User: The target is a DUF951 domain-containing protein from Criibacterium: MEIKKSNEIAGKYLVLDNANEVASFIFQKQELEPYSNIKNGKWLSNFDYVSIYNIQTGINSSDLVDKIITLAINTCKKKQIRSLRSHIIKNNDEYKTILKSHGFKHCGFVNIEEIEYAAYELLVIPYVLGDRVMLKKEHPCGGNTFKISRLGMDIKLECEKCGSIVWLKRSDLNKRVKKRL

The starting design is a 70-residue minibinder: NMSEEEEALARYPNTQAVIRFLREMLARGGLSEEAQRLIRKLIGILSQPNPDLKEAGRVMREIEEELEKQ

Predicted starting complex, target first:
Amino acid sequence: MEIKKSNEIAGKYLVLDNANEVASFIFQKQELEPYSNIKNGKWLSNFDYVSIYNIQTGINSSDLVDKIITLAINTCKKKQIRSLRSHIIKNNDEYKTILKSHGFKHCGFVNIEEIEYAAYELLVIPYVLGDRVMLKKEHPCGGNTFKISRLGMDIKLECEKCGSIVWLKRSDLNKRVKKRL
Amino acid sequence: NMSEEEEALARYPNTQAVIRFLREMLARGGLSEEAQRLIRKLIGILSQPNPDLKEAGRVMREIEEELEKQ
């Protein structure tokens, strides 16, 4: 599988199999104005993001789609981009399943060119040192904002009101985050 | 039992050609608001992996019907 940047459309990439074009997609850091107007939900973060969308293939192409999404995720990791967003047609259940299998979460709906799309986001790098998070349950001191002071298998959080230390597994922290500050 | 239109859309190069044609139709203008909406809907259906070709065919027929009202 060979990837080539399109000469005609900014952010468009072509997928070649033995010199034959078999797929294309948009992958770019440019902010999308409709994403600022998401409805019936909210994005997981306010992080800078890259978008991947308009993945165009033939039928019976799920392996190719998985490879394209994996490439996008790995590119984000290499470039230290924390968020990957996408929008898809609401009624494509197979594509929704593929996105979810890569960890994407449904975040709401966006209107692009008068067509409503389902909006998805993956936090490729969900936590870094110094991040501040608001948790769903308050600390006994009454504070609910915490600063991440260590990242490992467990994450060390310090309450910003009283300084108390909480250790949570990444999976537990994912469930407890109300808002990323 | 795919129609000829659906079979043509099953191949990636043909889907690309249809999207290009639809974008050119929008750019030329002279279309009703409903025709424009239907064309954008069809582009959206085709701009995804493994598109629903039966739905695409249905929307194509709606576009044809809308154009006949002109």
């Amino acid at each position: 599988m060979e990837i080539k940047k399109s000469n005609e459309i900014a952010g468009k990439y072509l997928v070649l199999d033995n010199a034959n074009e078999v797929a294309s997609f948009i992958f770019q850091k440019q902010e999308l104005e409709p994403y600022s107007n998401i409805k019936n939900g909210k994005w997981l973060s306010n992080f800078d993001y890259v978008s991947i969308y308009n993945i165009q293939t033939g039928i019976n192409s799920s392996d190719l789609v998985d490879k394209i999404i994996t490439l996008a995720i790995n590119t984000c990791k290499k470039k230290q981009i924390r968020s990957l967003r996408s929008h898809i047609i609401k009624n494509n259940d197979e594509y929704k399943t593929i996105l979810k299998s890569h960890g994407f979460k449904h975040c709401g709906f966006v209107n692009i060119e008068e067509i409503e799309y389902a909006a998805y986001e993956l936090l490729v790098i969900p936590y870094v040192l110094g991040d501040r998070v608001m948790l769903k349950k308050e600390h006994p001191c009454g504070g609910n904002t915490f600063k991440i002071s260590r990242l490992g298998m467990d994450i060390k959080l310090e309450c910003e009101k009283c300084g108390s230390i909480v250790w949570l597994k990444r999976s537990d922290l994912n469930k407890r985050v109300k808002k990323r500050l | 039992n795919m129609s000829e239109e659906e079979e043509a859309l099953a191949r990636y190069p043909n889907t690309q050609a249809v999207i290009r044609f639809l974008r050119e139709m929008l750019a030329r203008g002279g279309l009703s608001e409903e025709a424009q909406r239907l064309i954008r809907k069809l582009i959206g259906i085709l701009s995804q992996p493994n598109p629903d070709l039966k739905e695409a065919g249905r929307v194509m027929r709606e576009i044809e019907e809308e154009l006949e009202k002109q």

Where does it sit?

Expert: It lies across target strand residues E21 to S24 and nearby loops. On binder helix 1, Y12 meets that strand and Q16 hydrogen-bonds to target Q56. On helix 2, R40 reaches target E113 to I115. Binder S47 to N50 settle around target N54 to N60 and N92. All structures and binding effects described here are computed predictions, not measurements.

User: What does the binder edit P13R do in the first round?

Expert: Predicted affinity is higher, making this the current lead. Neither residue holds a steady target contact, but neighbouring Y12 gains hydrogen bonds to the backbone of target A23 and S24, while binder A10 and N50 leave target I59. Removing proline may let helix 1 settle differently.

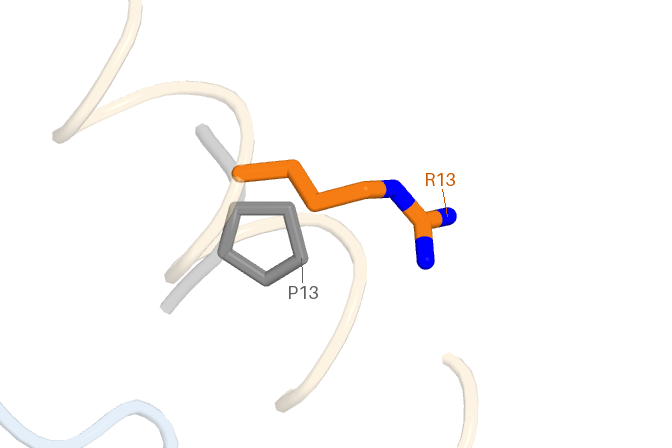
P13R, with the old side chain gray and the new orange; target residues, blue in close-ups, are too distant to appear. Only one of the repeated predictions is pictured each time, with dashes for its possible hydrogen bonds; the discussion ignores those that don't recur across predictions.

User: And Y12H, next door?

Expert: It comes out behind in the prediction. Histidine keeps the hydrogen bond to target E21 but loses those to A23 and S24, along with packing against V22 and G58. The smaller, more polar ring probably fills this spot less well.

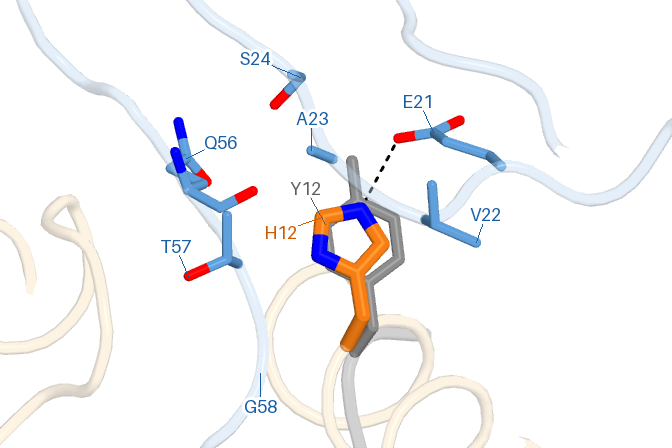
Y12H beside target E21 to S24 and Q56 to G58.

User: What about A8G/Y12K/R23A?

Expert: Predicted affinity is far lower, and the binder cannot be placed reliably. Losing the aromatic ring is a plausible cause, but glycine may also loosen helix 1, and the edits cannot be separated.

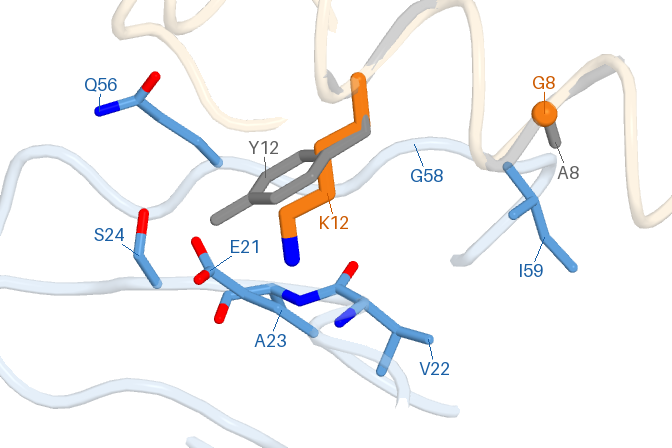
Y12K and A8G overlaid on the earlier pose, near target E21 to S24, G58 and I59.

User: How does I19T/Q48A fare?

Expert: It is predicted to be strongly deleterious. In the binder loop, alanine loses Q48's hydrogen bond and packing with target N92, and neighbouring P49 and N50 lose their bonds to target N92 and E94. On helix 1, threonine gives up a faint contact with target Q56.

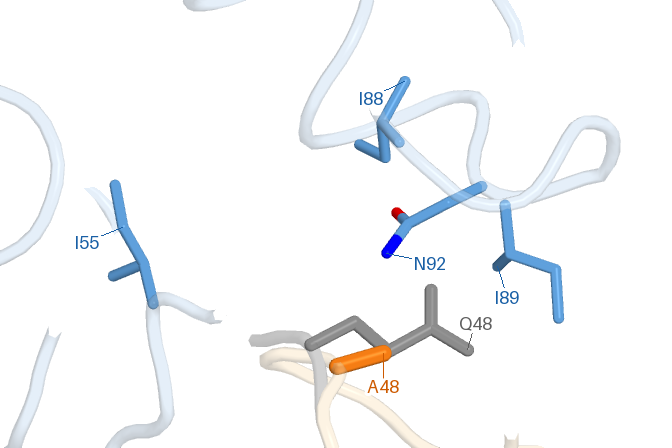
Q48A with target I55, I89 and N92.

User: What happens with Y12F?

Expert: It is predicted to be neutral, so tyrosine stays. Phenylalanine loses the hydrogen bonds yet still rests against target E21 to A23, Q56 and T57. Taken with histidine's result, this suggests that the ring's packing matters more than the hydroxyl.

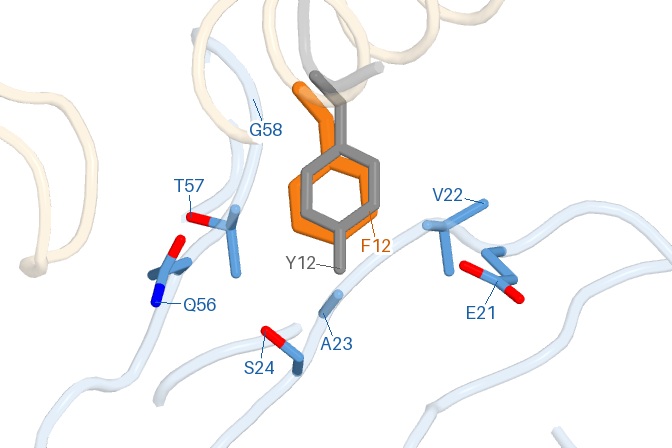
Y12F amid target E21 to S24 and Q56 to G58.

User: And A8P/R40V?

Expert: The pair falls far behind in the prediction, with no trustworthy pose. Proline could distort helix 1, while valine replaces a long helix 2 side chain that lay against target E113. Either might be responsible.

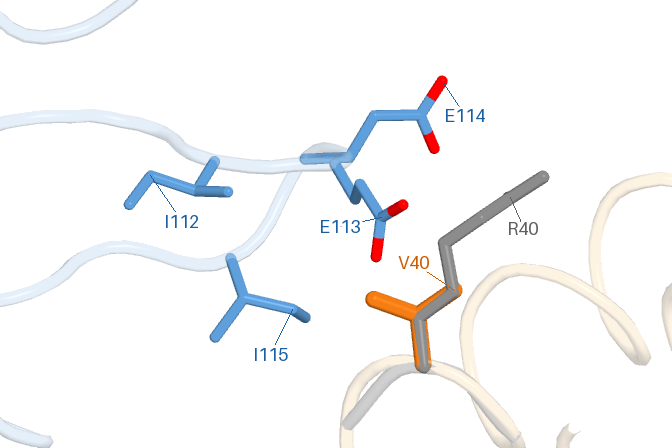
R40V overlaid on the earlier pose, beside target I112 to I115.

User: What of Q16S/K41H/G44Y?

Expert: Predicted affinity is much lower, and the binder's placement is uncertain. In the current lead, Q16 bonds to target Q56, K41 leans on target I115, and G44 grazes target I89 and Y117. Shorter side chains may lose their reach, or tyrosine may crowd helix 2.

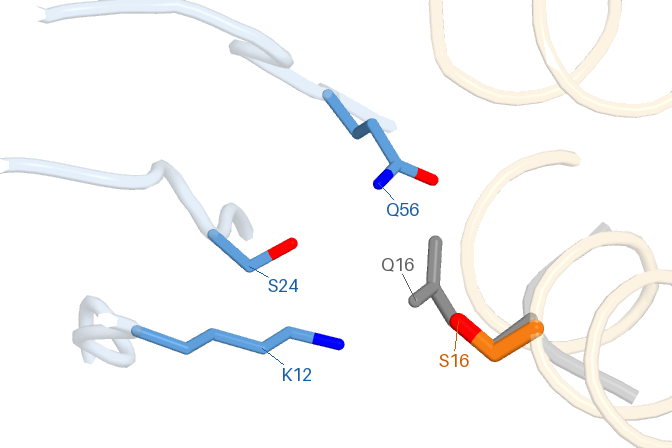
Q16S overlaid on the earlier pose, with target K12, S24 and Q56.

User: How about Y12R/R37M?

Expert: This is predicted to be highly deleterious, with no dependable pose. Binder R37 only brushed target E114, so losing Y12's broad packing seems the likelier cause, though neither edit is isolated.

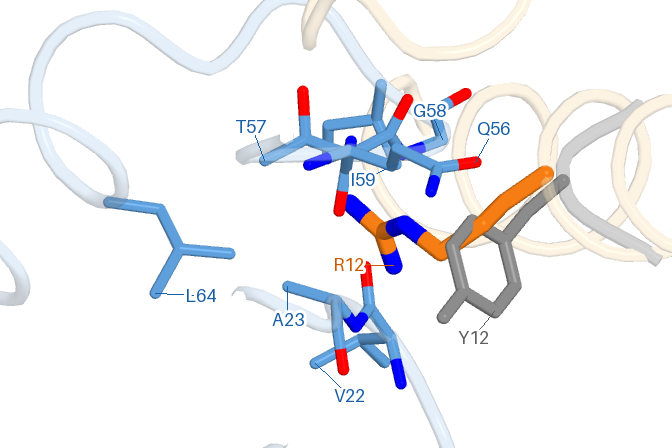
Y12R overlaid on the earlier pose, near target V22, A23 and Q56 to I59.

User: What does T15I/Q16R/Q48S do?

Expert: Predicted affinity is lower. Arginine trades the hydrogen bond with target Q56 for a salt bridge to E21, serine loses the bond to target N92, and isoleucine makes no lasting contact. A new charge pair need not improve the whole interface.

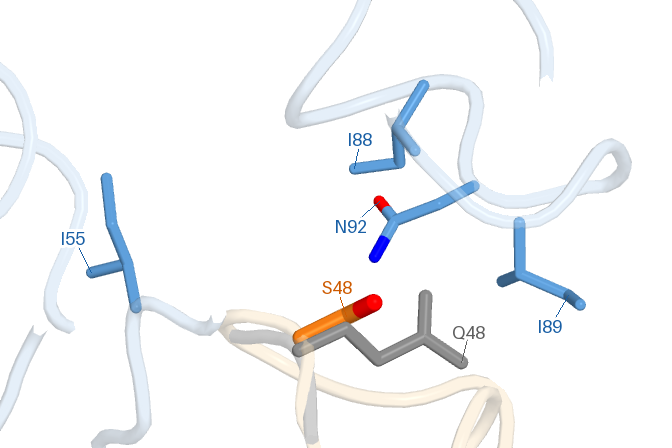
Q48S near target I55, I89 and N92.

User: And A10E/R11Q/P49L?

Expert: It comes out ahead in the prediction, and all three edits join the current lead. Binder positions 10 and 11 have no steady contacts before or after. In the loop, L49 keeps target V65 and N92, packs against T57 instead of I55 and Y95, and adds a backbone hydrogen bond with I55. Leucine has the backbone NH that proline lacks, which may help, but its contribution is not isolated.

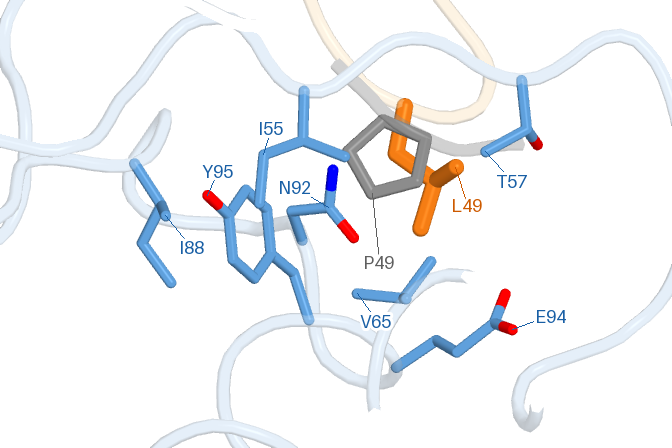
P49L among target I55, T57, V65, N92 and Y95.

User: What about S47N, at the end of helix 2?

Expert: Predicted affinity is about unchanged, so serine stays. Asparagine still lies against target N54 and adds a hydrogen bond to Q56, while binder Q48 bonds to target I89's backbone. Such bonds may merely replace ones to water.

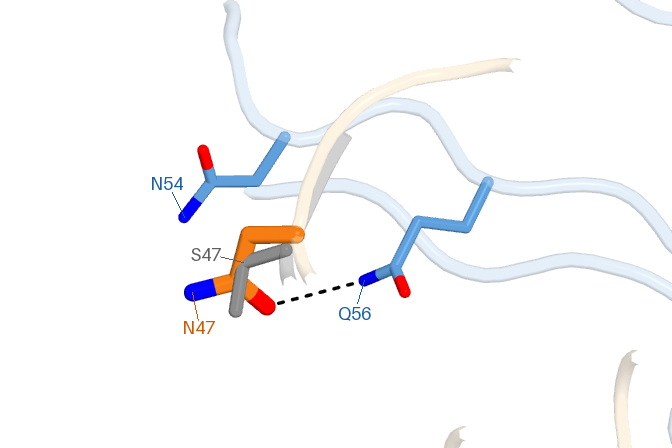
S47N with target N54 and Q56.

User: And L46K/S47E?

Expert: It lands well behind in the prediction. Glutamate adds a hydrogen bond to target N54 and packing with Q56, which lysine, like leucine, only skims. Farther away, binder L9 loses its backbone bond with target G58, and Y12 its packing there. The local contacts do not explain the large drop.

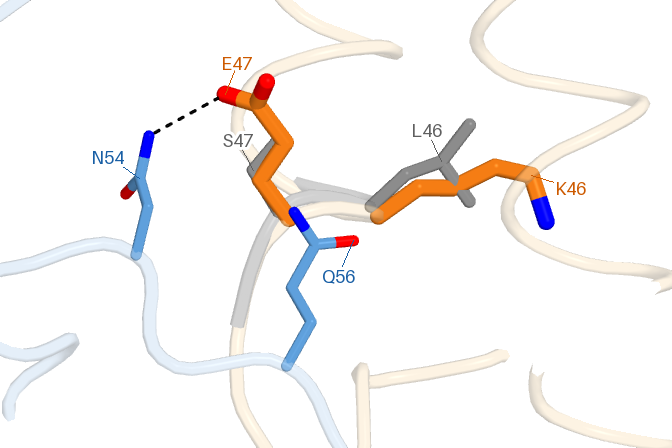
S47E and L46K beside target N54 and Q56.

User: How does E5Q/G44A do?

Expert: It is predicted to be beneficial and becomes the current lead. Position 5 still hardly meets target G58. On helix 2, alanine now rests against target E113, and binder R40 gains a salt bridge to it. The methyl may fill a small gap, though removing E5's charge could also contribute. Meanwhile, binder L49 loses its bond with target I55 and packing against T57, and binder N50 its bond to target E94.

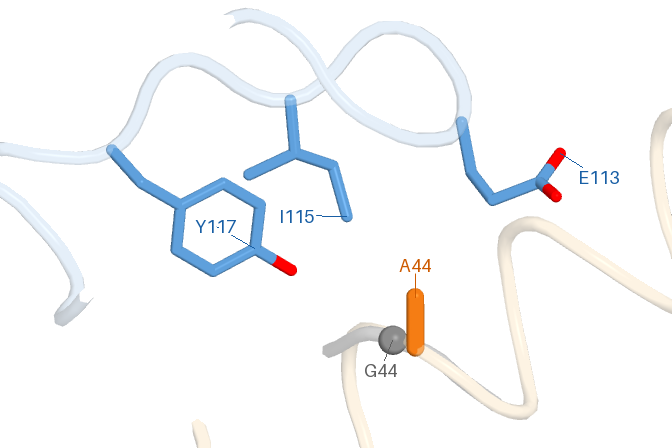
G44A with target E113, I115 and Y117.

User: What does Q16N do by itself?

Expert: Predicted affinity is far lower. In the current lead, Q16 hydrogen-bonds to target K12, whereas the shorter asparagine bonds to target Q56. Binder L9 loses packing with target V22 and its backbone bond with G58, and Y12 also leaves G58. The change in reach seems to shift helix 1.

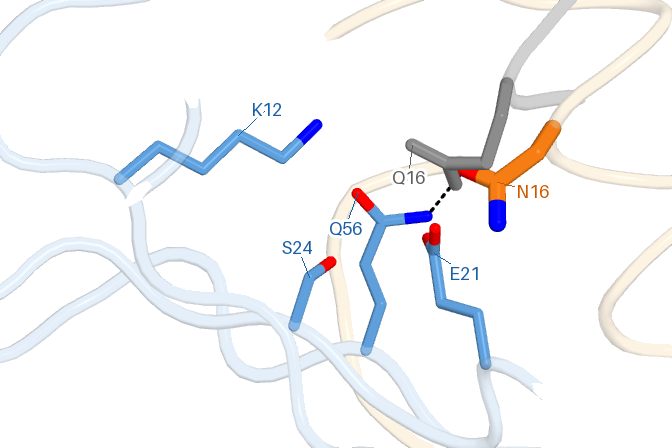
Q16N among target K12, E21, S24 and Q56.

User: And Q5S/T15V/Q48S?

Expert: The set is predicted to be deleterious. Positions 5 and 15 remain marginal, while serine 48 exchanges packing against target I89 for a hydrogen bond to N92. The loop regains bonds to target I55 and E94, but binder Q16 loses target K12 and binder R37 its salt bridge to target E114, which may outweigh those gains.

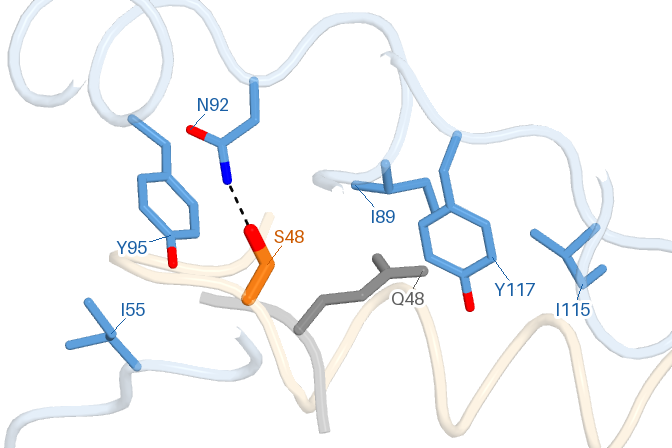
Q48S with target I55, I89, N92 and Y95.

User: What happens with A8T/R37Y?

Expert: It comes out far behind in the prediction. Threonine gains packing with target G58 and a bond to I59's backbone, but binder L9 and Y12 lose their backbone bond and packing, respectively, at G58. Tyrosine 37 still touches target E114 but cannot form the salt bridge. Either helix could account for the result.

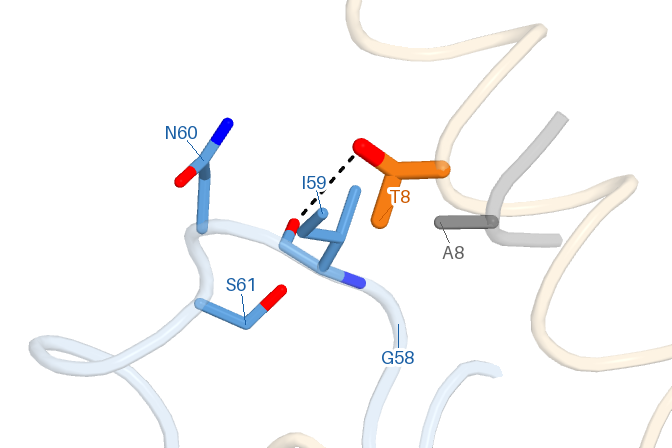
A8T beside target G58 to S61.

User: What does Q5N/S47D/Q48K do?

Expert: It is predicted to be strongly deleterious, and no reliable placement emerges. In the current lead, S47 rests against target N54 and Q48 against target I89, while Q5 only grazes target G58. Two new charges may be costly to bury against those uncharged neighbours, but no single edit can be blamed.

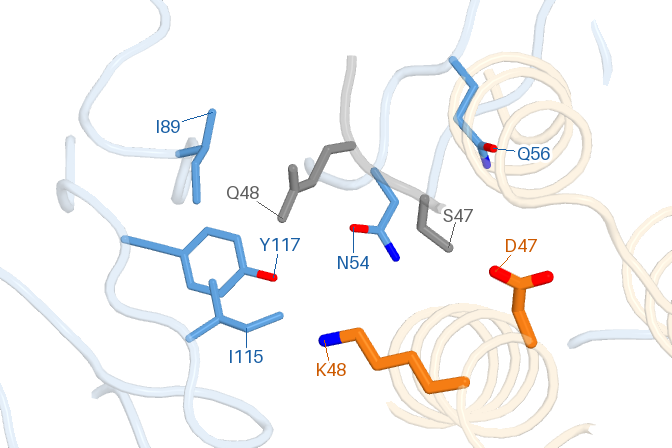
Q48K and S47D overlaid on the earlier pose, near target N54, Q56, I89, I115 and Y117.

User: How about T15F/R37H?

Expert: Predicted affinity is much lower. Histidine, shorter and mostly uncharged, loses the salt bridge and packing with target E114, and phenylalanine finds no steady partner. Helix 1 also loses hydrogen bonds to target G58 and K12, so the cause may extend beyond position 37.

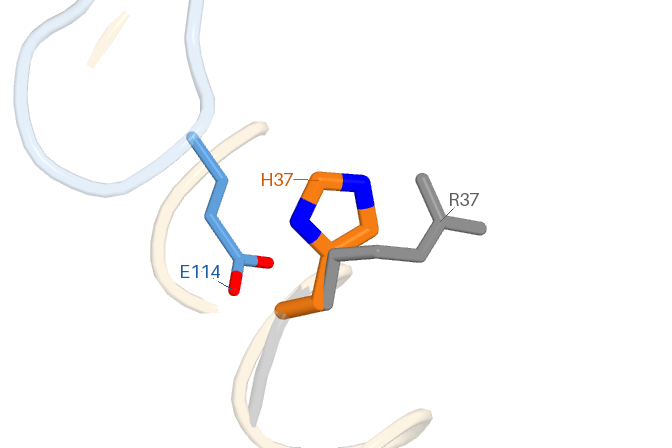
R37H near target E114, with the old binder overlaid on the new pose.

User: Which design is best overall?

Expert: The one carrying E5Q/A10E/R11Q/P13R/G44A/P49L, with a confidently modelled interface and far higher predicted affinity than the start: NMSEQEEALEQYRNTQAVIRFLREMLARGGLSEEAQRLIRKLIAILSQLNPDLKEAGRVMREIEEELEKQ

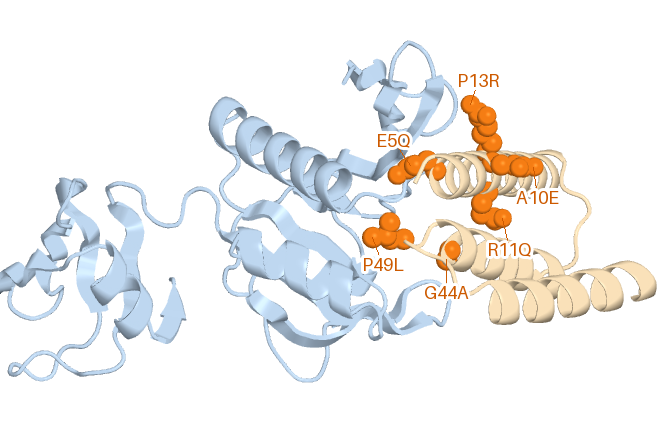
The final complex, with the target pale blue, the binder pale orange and side chains that differ from the start as orange spheres.

User: What does this target want from a binder?

Expert: On helix 1, the predictions favor tyrosine or phenylalanine at 12, against target E21 to A23, Q56 and T57, and glutamine at 16, within reach of target K12. Binder L9's backbone bond with target G58 also seems worth preserving.

Evidence elsewhere comes mostly from combined edits. On helix 2, it favors arginines at 37 and 40, facing acidic target E114 and E113, and a small alanine at 44. Position 47 tolerates serine or asparagine. In the loop, it favors glutamine at 48, by target I89, and leucine at 49, against target V65 and Y95.

The predictions argue against histidine at 12 and asparagine at 16. Less certainly, they disfavor positive charge at 12, acidic residues at 47, bulk at 44, and replacing binder A8, R37 or Q48.